Nanobody variants against the MIB/HERC2 domain of HECD-1

The target was the MIB/HERC2 domain of HECD-1, an E3 ubiquitin-protein ligase from Caenorhabditis elegans.

Target sequence: RSRGSYKISESKSKVVRGKDWRWEDQDGGEGKFGRITSPPESGWVDVTWDNGNANSYRFGANGNFDIERVTST

Starting nanobody (VHH): EVQLLESGGGEVQPGGSLRLSCAASGFTLREYSMSWYRQAPGKQREWVSVILRAGSTYYAESVKGRFTISRDNAKNTLYLQMSSLRAEDTAVYYCAKTDPGGYPGDVDYWGQGTLVTVKP

Here is the predicted structure of the unmutated complex.
């Protein structure tokens, strides 16, 4: 059974702080961008922000969203 | 009670390799950001590498390409594979636990350290 190649468009998804953000200015301030650098793990993802900071954030863990995806236009 | 127990330090020749281990107890290692730091004599403790909760890894520029951080979640153990060792890598190496989302340097728990000596 072929599993196919995994296409990683979502692992590079652009994000901003989300509704449950509680991490001060790790992102560089409201509206600043980062990119997801990992697959999800139990509702957590890793993010590298444009300011060079990196950390782990909730993306669904216990219903909380530290980040949200930015849809390309 | 959280404990971090480093091992694997020792004396090695330049260009040699060592693997450091950090056995964690009192918490589930994979739920946290885990780091290695080091402190050479007369210097401040400096960050070496981190593995974030979801698995992303980052390295200080001075070790990039030579050191690899990893973890074995079944054994609750953090590793640092060191290769191409140089005299400037001589230091006490510390395992560190940080909450996810925590700032670098806001370490919750430190290990006792394991000495790595790279002979001239």
């Amino acid at each position: 059974r072929s599993r196919g190649s995994y296409k990683i468009s979502e692992s590079k998804s652009k994000v901003v702080r989300g509704k449950d953000w509680r991490w001060e200015d790790q992102d560089g301030g409201e509206g600043k961008f980062g990119r997801i650098t990992s697959p999800p793990e139990s509702g957590w993802v890793d993010v590298t922000w444009d300011n060079g900071n990196a950390n782990s954030y909730r993306f669904g863990a216990n219903g909380n969203f530290d980040i949200e995806r930015v849809t390309s236009t | 009670e959280v404990q971090l127990l480093e091992s694997g330090g020792g004396e090695v020749q330049p260009g040699g390799s060592l693997r450091l281990s950090c056995a964690a107890s009192g918490f589930t290692l994979r739920e946290y950001s885990m780091s290695w730091y080091r402190q050479a004599p007369g210097k401040q403790r400096e960050w070496v590498s981190v593995i974030l909760r979801a698995g992303s890894t980052y390295y200080a520029e001075s070790v990039k390409g030579r050191f690899t951080i990893s973890r074995d979640n079944a054994k609750n153990t953090l590793y640092l594979q060191m290769s191409s060792l140089r005299a400037e890598d001589t230091a006490v190496y510390y395992c560190a636990k940080t909450d996810p989302g925590g700032y670098p340097g806001d370490v919750d728990y430190w290990g006792q350290g394991t000495l790595v000596t790279v002979k001239p």

The site comprised target strand residues W44 to D46 and A54 to S56, bordered by loops carrying W23, Q26, T37 and E41. Numbering is sequential along each chain and follows no antibody scheme. All structures and binding outcomes were predictions from modelled interfaces, not measurements.

1. L52T replaced a leucine in the binder's CDR2 that lay against target D46, A54 and N55. Predicted binding was essentially unchanged, and the starting design remained the current lead. Threonine touched only N55, and the pose shifted: binder R53 left target W44 and formed salt bridges with target E41 and D46, while binder R30 lost its bridge to E41. The gains may have offset the losses.

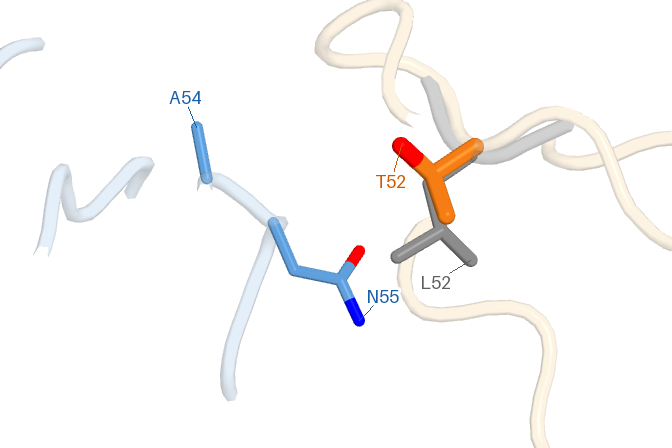
L52T near target A54 and N55, with the earlier binder laid onto the new pose, the old side chain gray, the new one orange and target residues blue. The close-ups each come from a single predicted structure, whose polar contacts are dashed; some don't hold up in repeat predictions, and the text doesn't count them.

2. R53P changed the CDR2 arginine, which rested on target W44 and hydrogen-bonded through its backbone to target S56. Predicted binding was far weaker, and no reliable pose emerged. Proline restricts the backbone and lacks both an amide hydrogen and arginine's reach, any of which could have mattered.

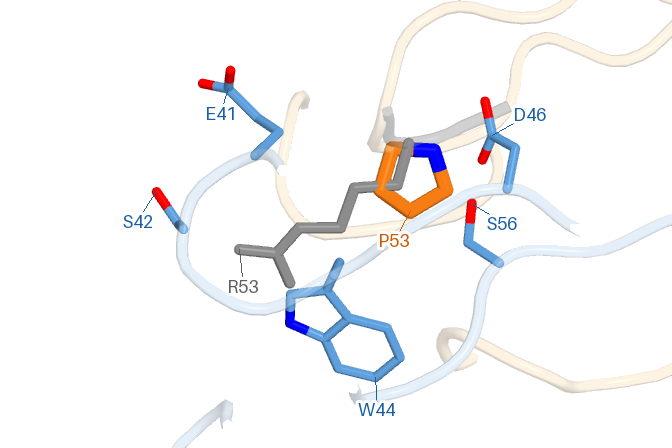
R53P with target E41, W44, D46 and S56.

3. S33N+S56N altered two binder serines. S33 in CDR1 only grazed target N55 and S56, whereas binder S56 in CDR2 hydrogen-bonded to target T37 and D46. The pair was expected to hurt greatly, and the binder could not be placed with confidence. A longer amide may have disrupted the compact CDR2 bonding network, although this variant did not separate the substitutions.

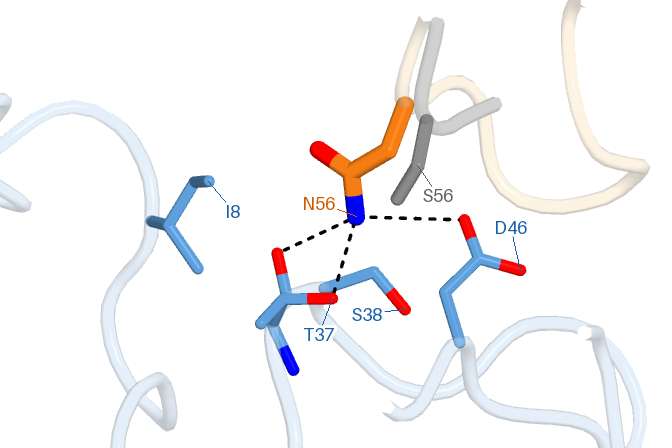
S56N with target I8, T37, S38 and D46.

4. R53L put a branched hydrocarbon in place of the binder arginine lying on target W44. Predicted binding fell sharply, with no dependable pose. Since leucine retains a backbone amide hydrogen, the arginine side chain itself probably mattered, perhaps because its flat, charged end suits an aromatic ring.

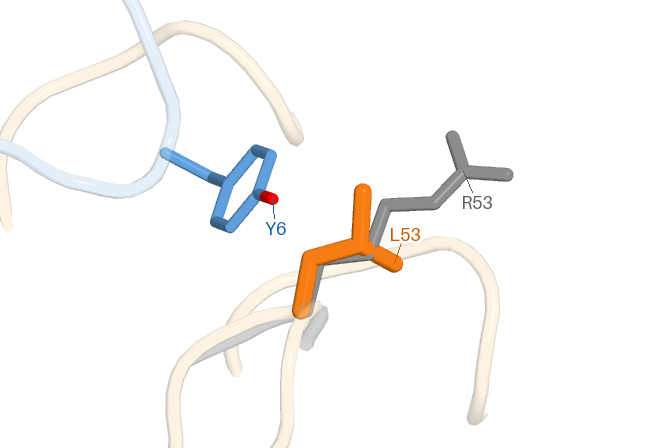
R53L with target Y6, the earlier binder superimposed on the new pose.

5. Y103G removed a CDR3 tyrosine that hydrogen-bonded to target E24 and leaned on target Q26. The substitution was expected to hurt. Glycine merely brushed target N55, while binder A54 gained contact with target E41. Losing the ring's contacts and loosening the loop were both plausible costs.

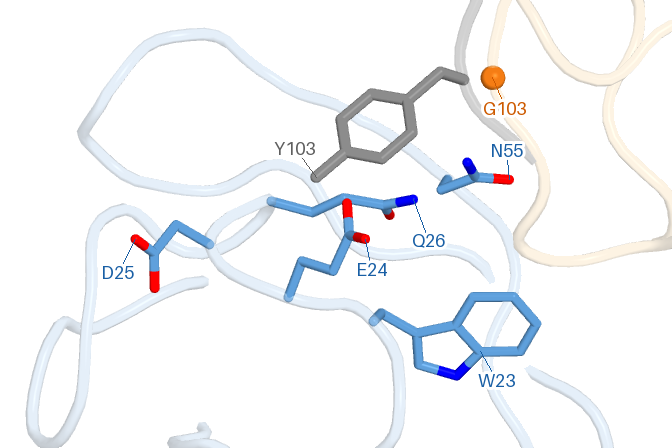
Y103G with target W23, E24, Q26 and N55.

6. G102R added a side chain to a CDR3 glycine whose backbone hydrogen-bonded to target N55. Predicted binding was far stronger, and this variant became the current lead. Arginine kept the same bond and added no steady contact, so the contacts did not explain the gain. Replacing a flexible glycine may have favored the loop's bound shape.

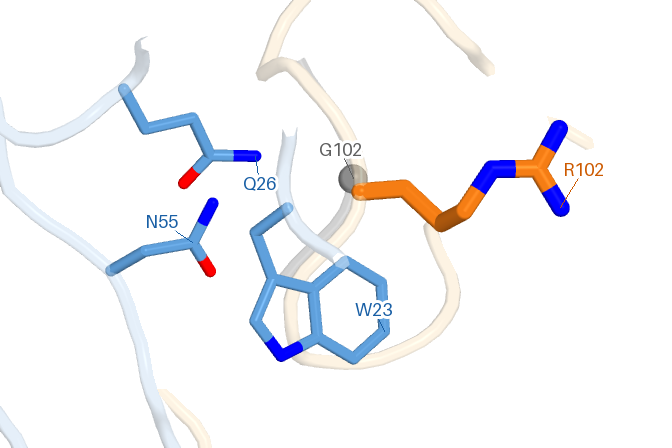
G102R with target W23, Q26 and N55.

7. G55H replaced a CDR2 glycine whose backbone bonded to target D46. Against the new lead, predicted binding was weaker. Histidine preserved that bond, but binder Y103 lost its hold on target E24. This part of CDR2 may have needed backbone angles that glycine adopts more easily.

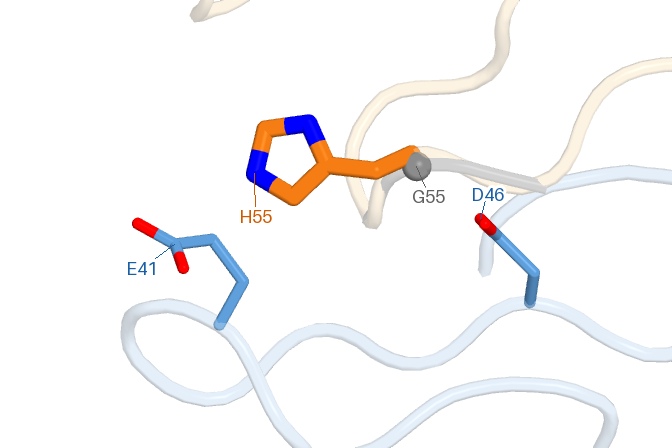
G55H with target E41 and D46.

8. P100Q exchanged the CDR3 proline resting on target W44 for glutamine. This was expected to hurt badly. Glutamine touched target W23, W44, N55, S56 and Y57 and bonded to the S56 backbone, but binder G101 lost its backbone bonds to target Q26 and S56. Proline had probably held its neighbor in position, a role that broader contact could not replace.

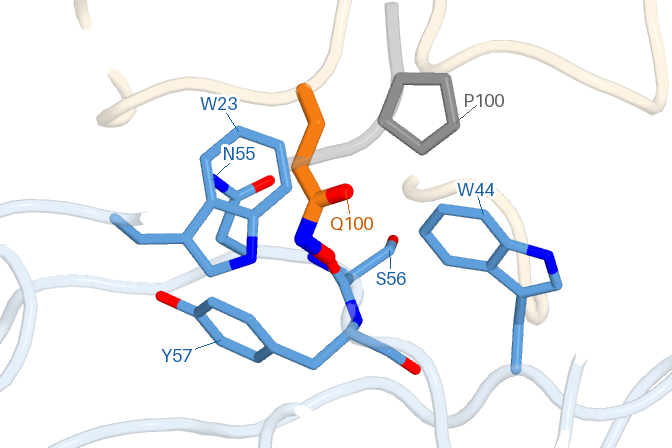
P100Q with target W23, W44, N55, S56 and Y57.

9. R53F+Y58L changed two CDR2 residues: the arginine on target W44, and a tyrosine that bonded to target T48 and touched target A54. Predicted binding weakened. Phenylalanine lay against target E41 and W44, leucine kept only the A54 contact, and binder Y103 parted from target E24. A flat ring may have partly stood in for arginine, but the cost could not be assigned to either substitution.

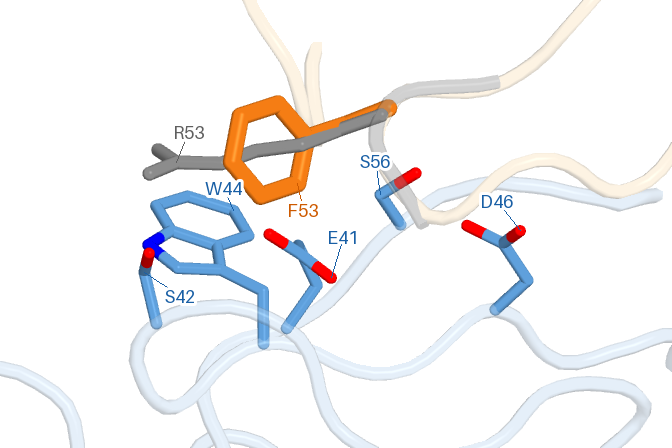
R53F with target E41, W44, D46 and S56.

10. P104I replaced a CDR3 proline that had no lasting contact with the target. It was expected to help slightly and joined G102R in the current lead. Isoleucine made no lasting contact either, and binder Y103 lost its packing against target E24, leaving the small gain unexplained by the contacts.

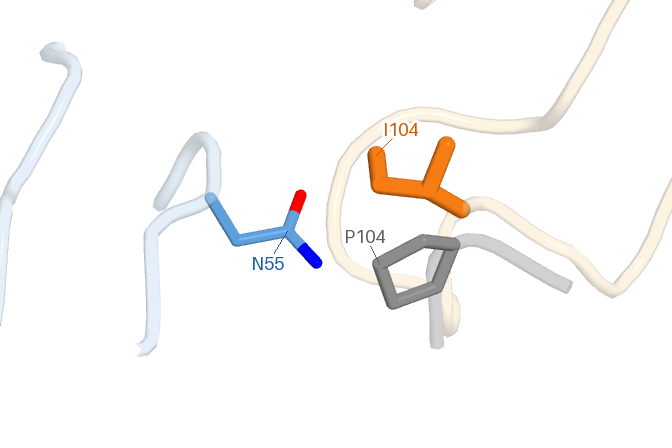
P104I with target N55.

11. S33N, this time alone, changed the CDR1 serine that skimmed target N55. Predicted binding stayed about level, and the substitution was not kept. Asparagine hydrogen-bonded to N55 and binder Y103 regained its packing on target E24, but binder R53 lost its bond to target S56 and binder A54 its packing on target D46. This apparent balance pointed to S56N as the likelier cause of the loss in variant 3, though the lead had since changed.

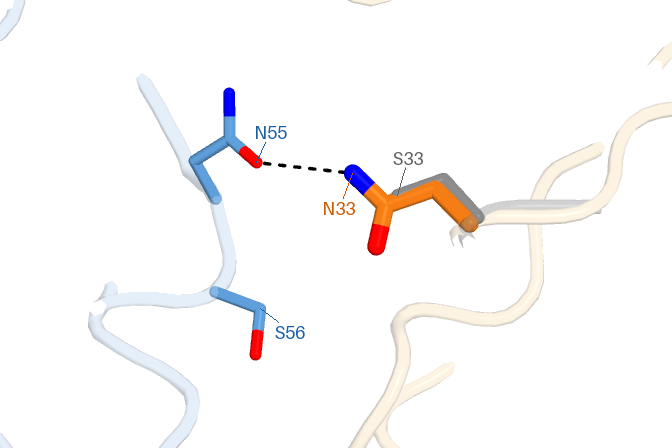
S33N with target N55 and S56.

12. Y58T+R102V shortened the CDR2 tyrosine touching target T48 and A54 and the CDR3 arginine whose backbone bonded to target N55. Predicted binding was slightly stronger, and both substitutions entered the current lead. Threonine made no steady contact, valine kept the backbone bond, and binder A54 lost its packing on target D46. The contacts did not explain the gain, and neither substitution could be credited alone, but position 102 evidently did not require a positive charge.

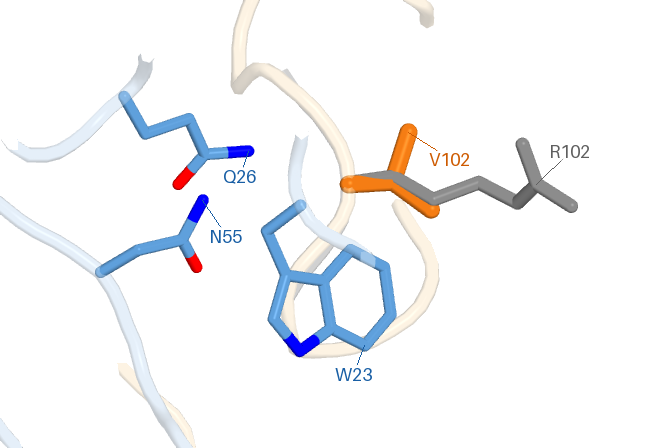
R102V with target W23, Q26 and N55.

13. A54R enlarged the CDR2 alanine that touched target V45 and bonded through its backbone to target D46. The change was expected to hurt. Arginine spread across target S38, W44, V45 and D46, bonded to the P39 backbone and formed a salt bridge with E41. Binder V102 also reached target W23, but binder S56 lost its bond to the target T37 backbone. That loss, and the cost of immobilizing a long side chain, may have outweighed the additions.

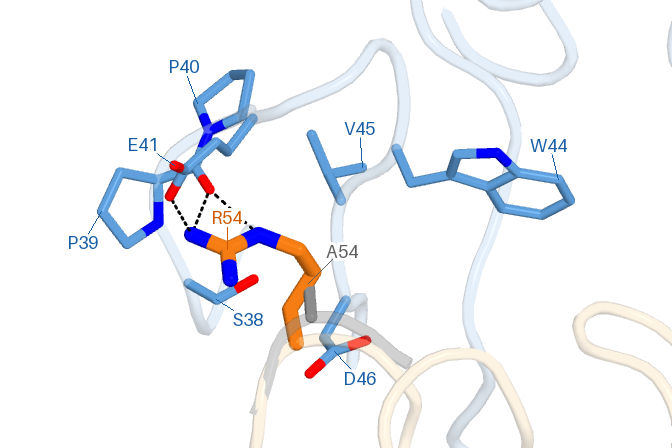
A54R with target S38, P39, E41, W44, V45 and D46.

14. L52S+S56T altered the CDR2 leucine lying across target D46, A54 and N55, and the CDR2 serine bonded to target T37 and D46. Predicted binding dropped steeply, and no credible pose was found. Serine offered less packing surface at 52, while threonine's extra methyl could have crowded 56; either or both might have been responsible.

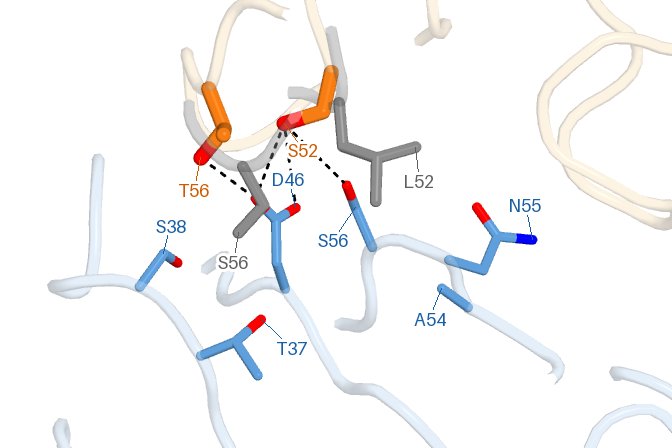
L52S+S56T with target T37, D46, A54 and N55.

15. L52H placed a polar ring where the binder leucine met target D46, A54 and N55. Much weaker binding was predicted. Histidine kept D46 and N55 but lost target A54, and binder S56 touched target T37 without bonding to it. A new salt bridge from binder R53 to target E41 did not compensate. The ring probably nudged CDR2 out of its bonding geometry.

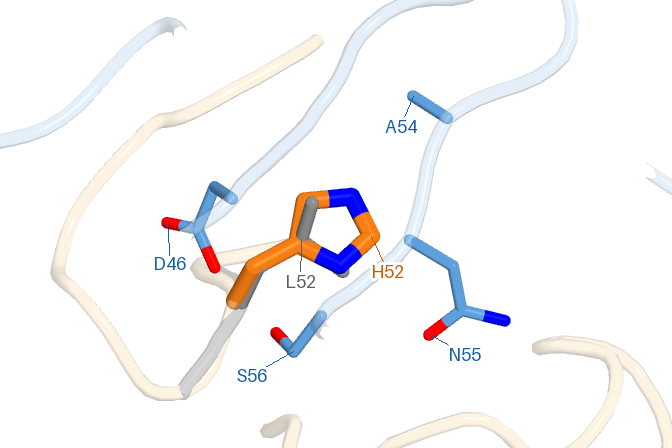
L52H with target D46, A54, N55 and S56.

16. G101M+V102H changed adjacent CDR3 residues. The glycine backbone had bonded to target Q26, N55 and S56, and the valine backbone to N55. Together the substitutions were expected to hurt severely. Methionine reached target W23 but retained only the Q26 bond, histidine kept the N55 bond, and binder P100 left target W44. A side chain at 101 may have blocked the loop's close approach, though its effect was not isolated.

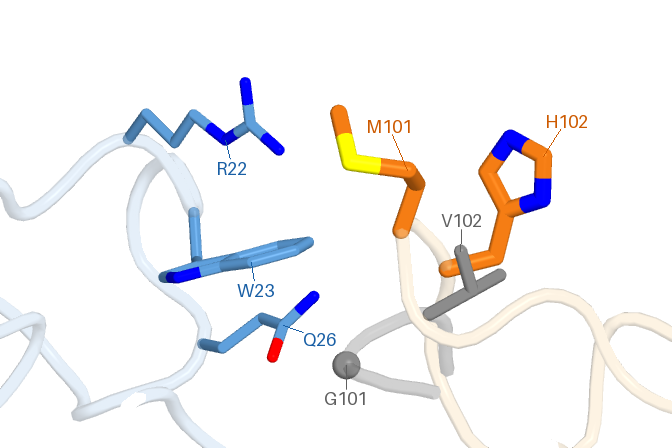
G101M+V102H with target R22, W23 and Q26, the earlier binder superimposed on the new pose.

17. A54H+S56Q enlarged two CDR2 residues, the alanine against target V45 and the serine bonded to target T37 and D46. Predicted binding was far weaker, and the binder's placement was uncertain. Crowding along the target strand was a plausible cause, consistent with earlier enlargements at these positions, but the share of each substitution was unknown.

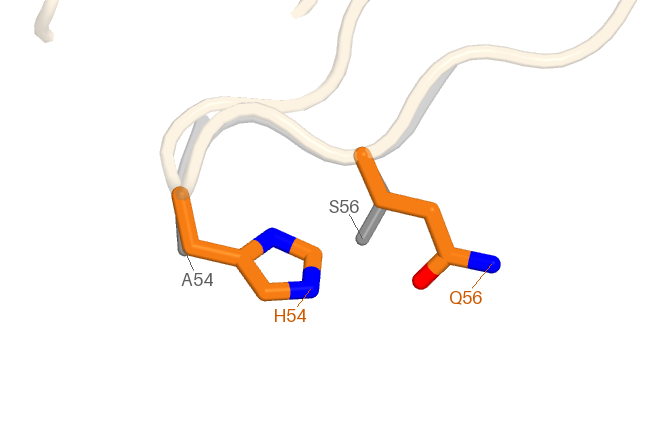
A54H+S56Q with the earlier binder laid onto the new pose and no target residue near enough to draw.

18. L52N swapped the binder leucine contacting target D46, A54 and N55 for an amide of similar size. This was expected to hurt greatly, and no trustworthy pose resulted. Size alone therefore seemed insufficient. Leucine and the tolerated threonine both offer a branched side chain with methyl surface, which asparagine, histidine and serine lack.

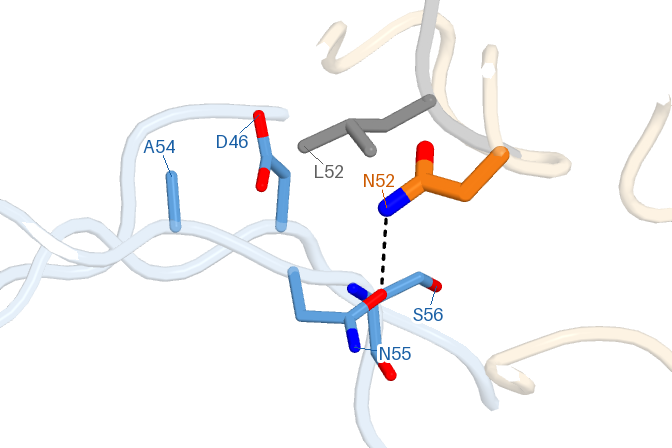
L52N with target D46, A54, N55 and S56.

The best design overall was variant 12, which carried Y58T+G102V+P104I relative to the start. Its predicted binding was far stronger than that of the starting nanobody, and its interface was modelled with confidence.

Final sequence: EVQLLESGGGEVQPGGSLRLSCAASGFTLREYSMSWYRQAPGKQREWVSVILRAGSTTYAESVKGRFTISRDNAKNTLYLQMSSLRAEDTAVYYCAKTDPGVYIGDVDYWGQGTLVTVKP

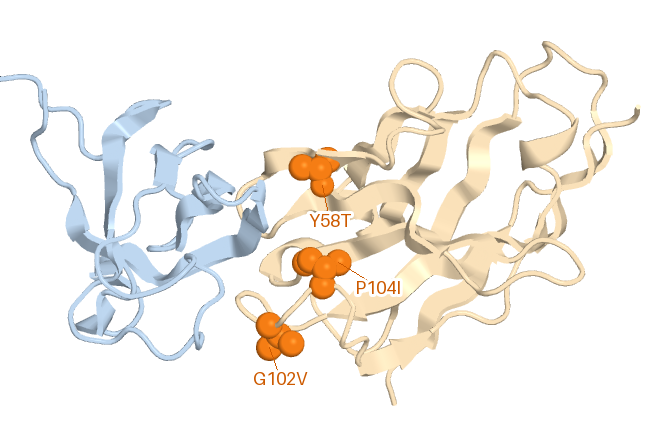
The whole final complex, with the target pale blue, the binder pale orange and side chains that differ from the start as orange spheres.

The predictions favored a binder that brought two loop backbones close to the target strands. In CDR2, this meant leucine at 52 for packing, with threonine tolerated, and arginine at 53 against target W44. Small binder residues A54, G55 and S56 suited the hydrogen bonds to target D46, with the serine also engaging target T37. Position 58 did not need its tyrosine. Binder R30 in CDR1 supplied a salt bridge to target E41, although it was never varied.

In CDR3, the predictions favored P100 against target W44, G101 bonded to target Q26, N55 and S56, and tyrosine over glycine at 103. The one large gain came from replacing glycine at 102 with arginine, and valine also served there; isoleucine at 104 added a little. The predictions disfavored histidine or asparagine at 52, proline or leucine at 53, and added bulk at 54 to 56 or at 100 and 101, although some of that evidence came from paired substitutions. Larger side chains that touched more of the target still weakened predicted binding when neighboring hydrogen bonds were lost.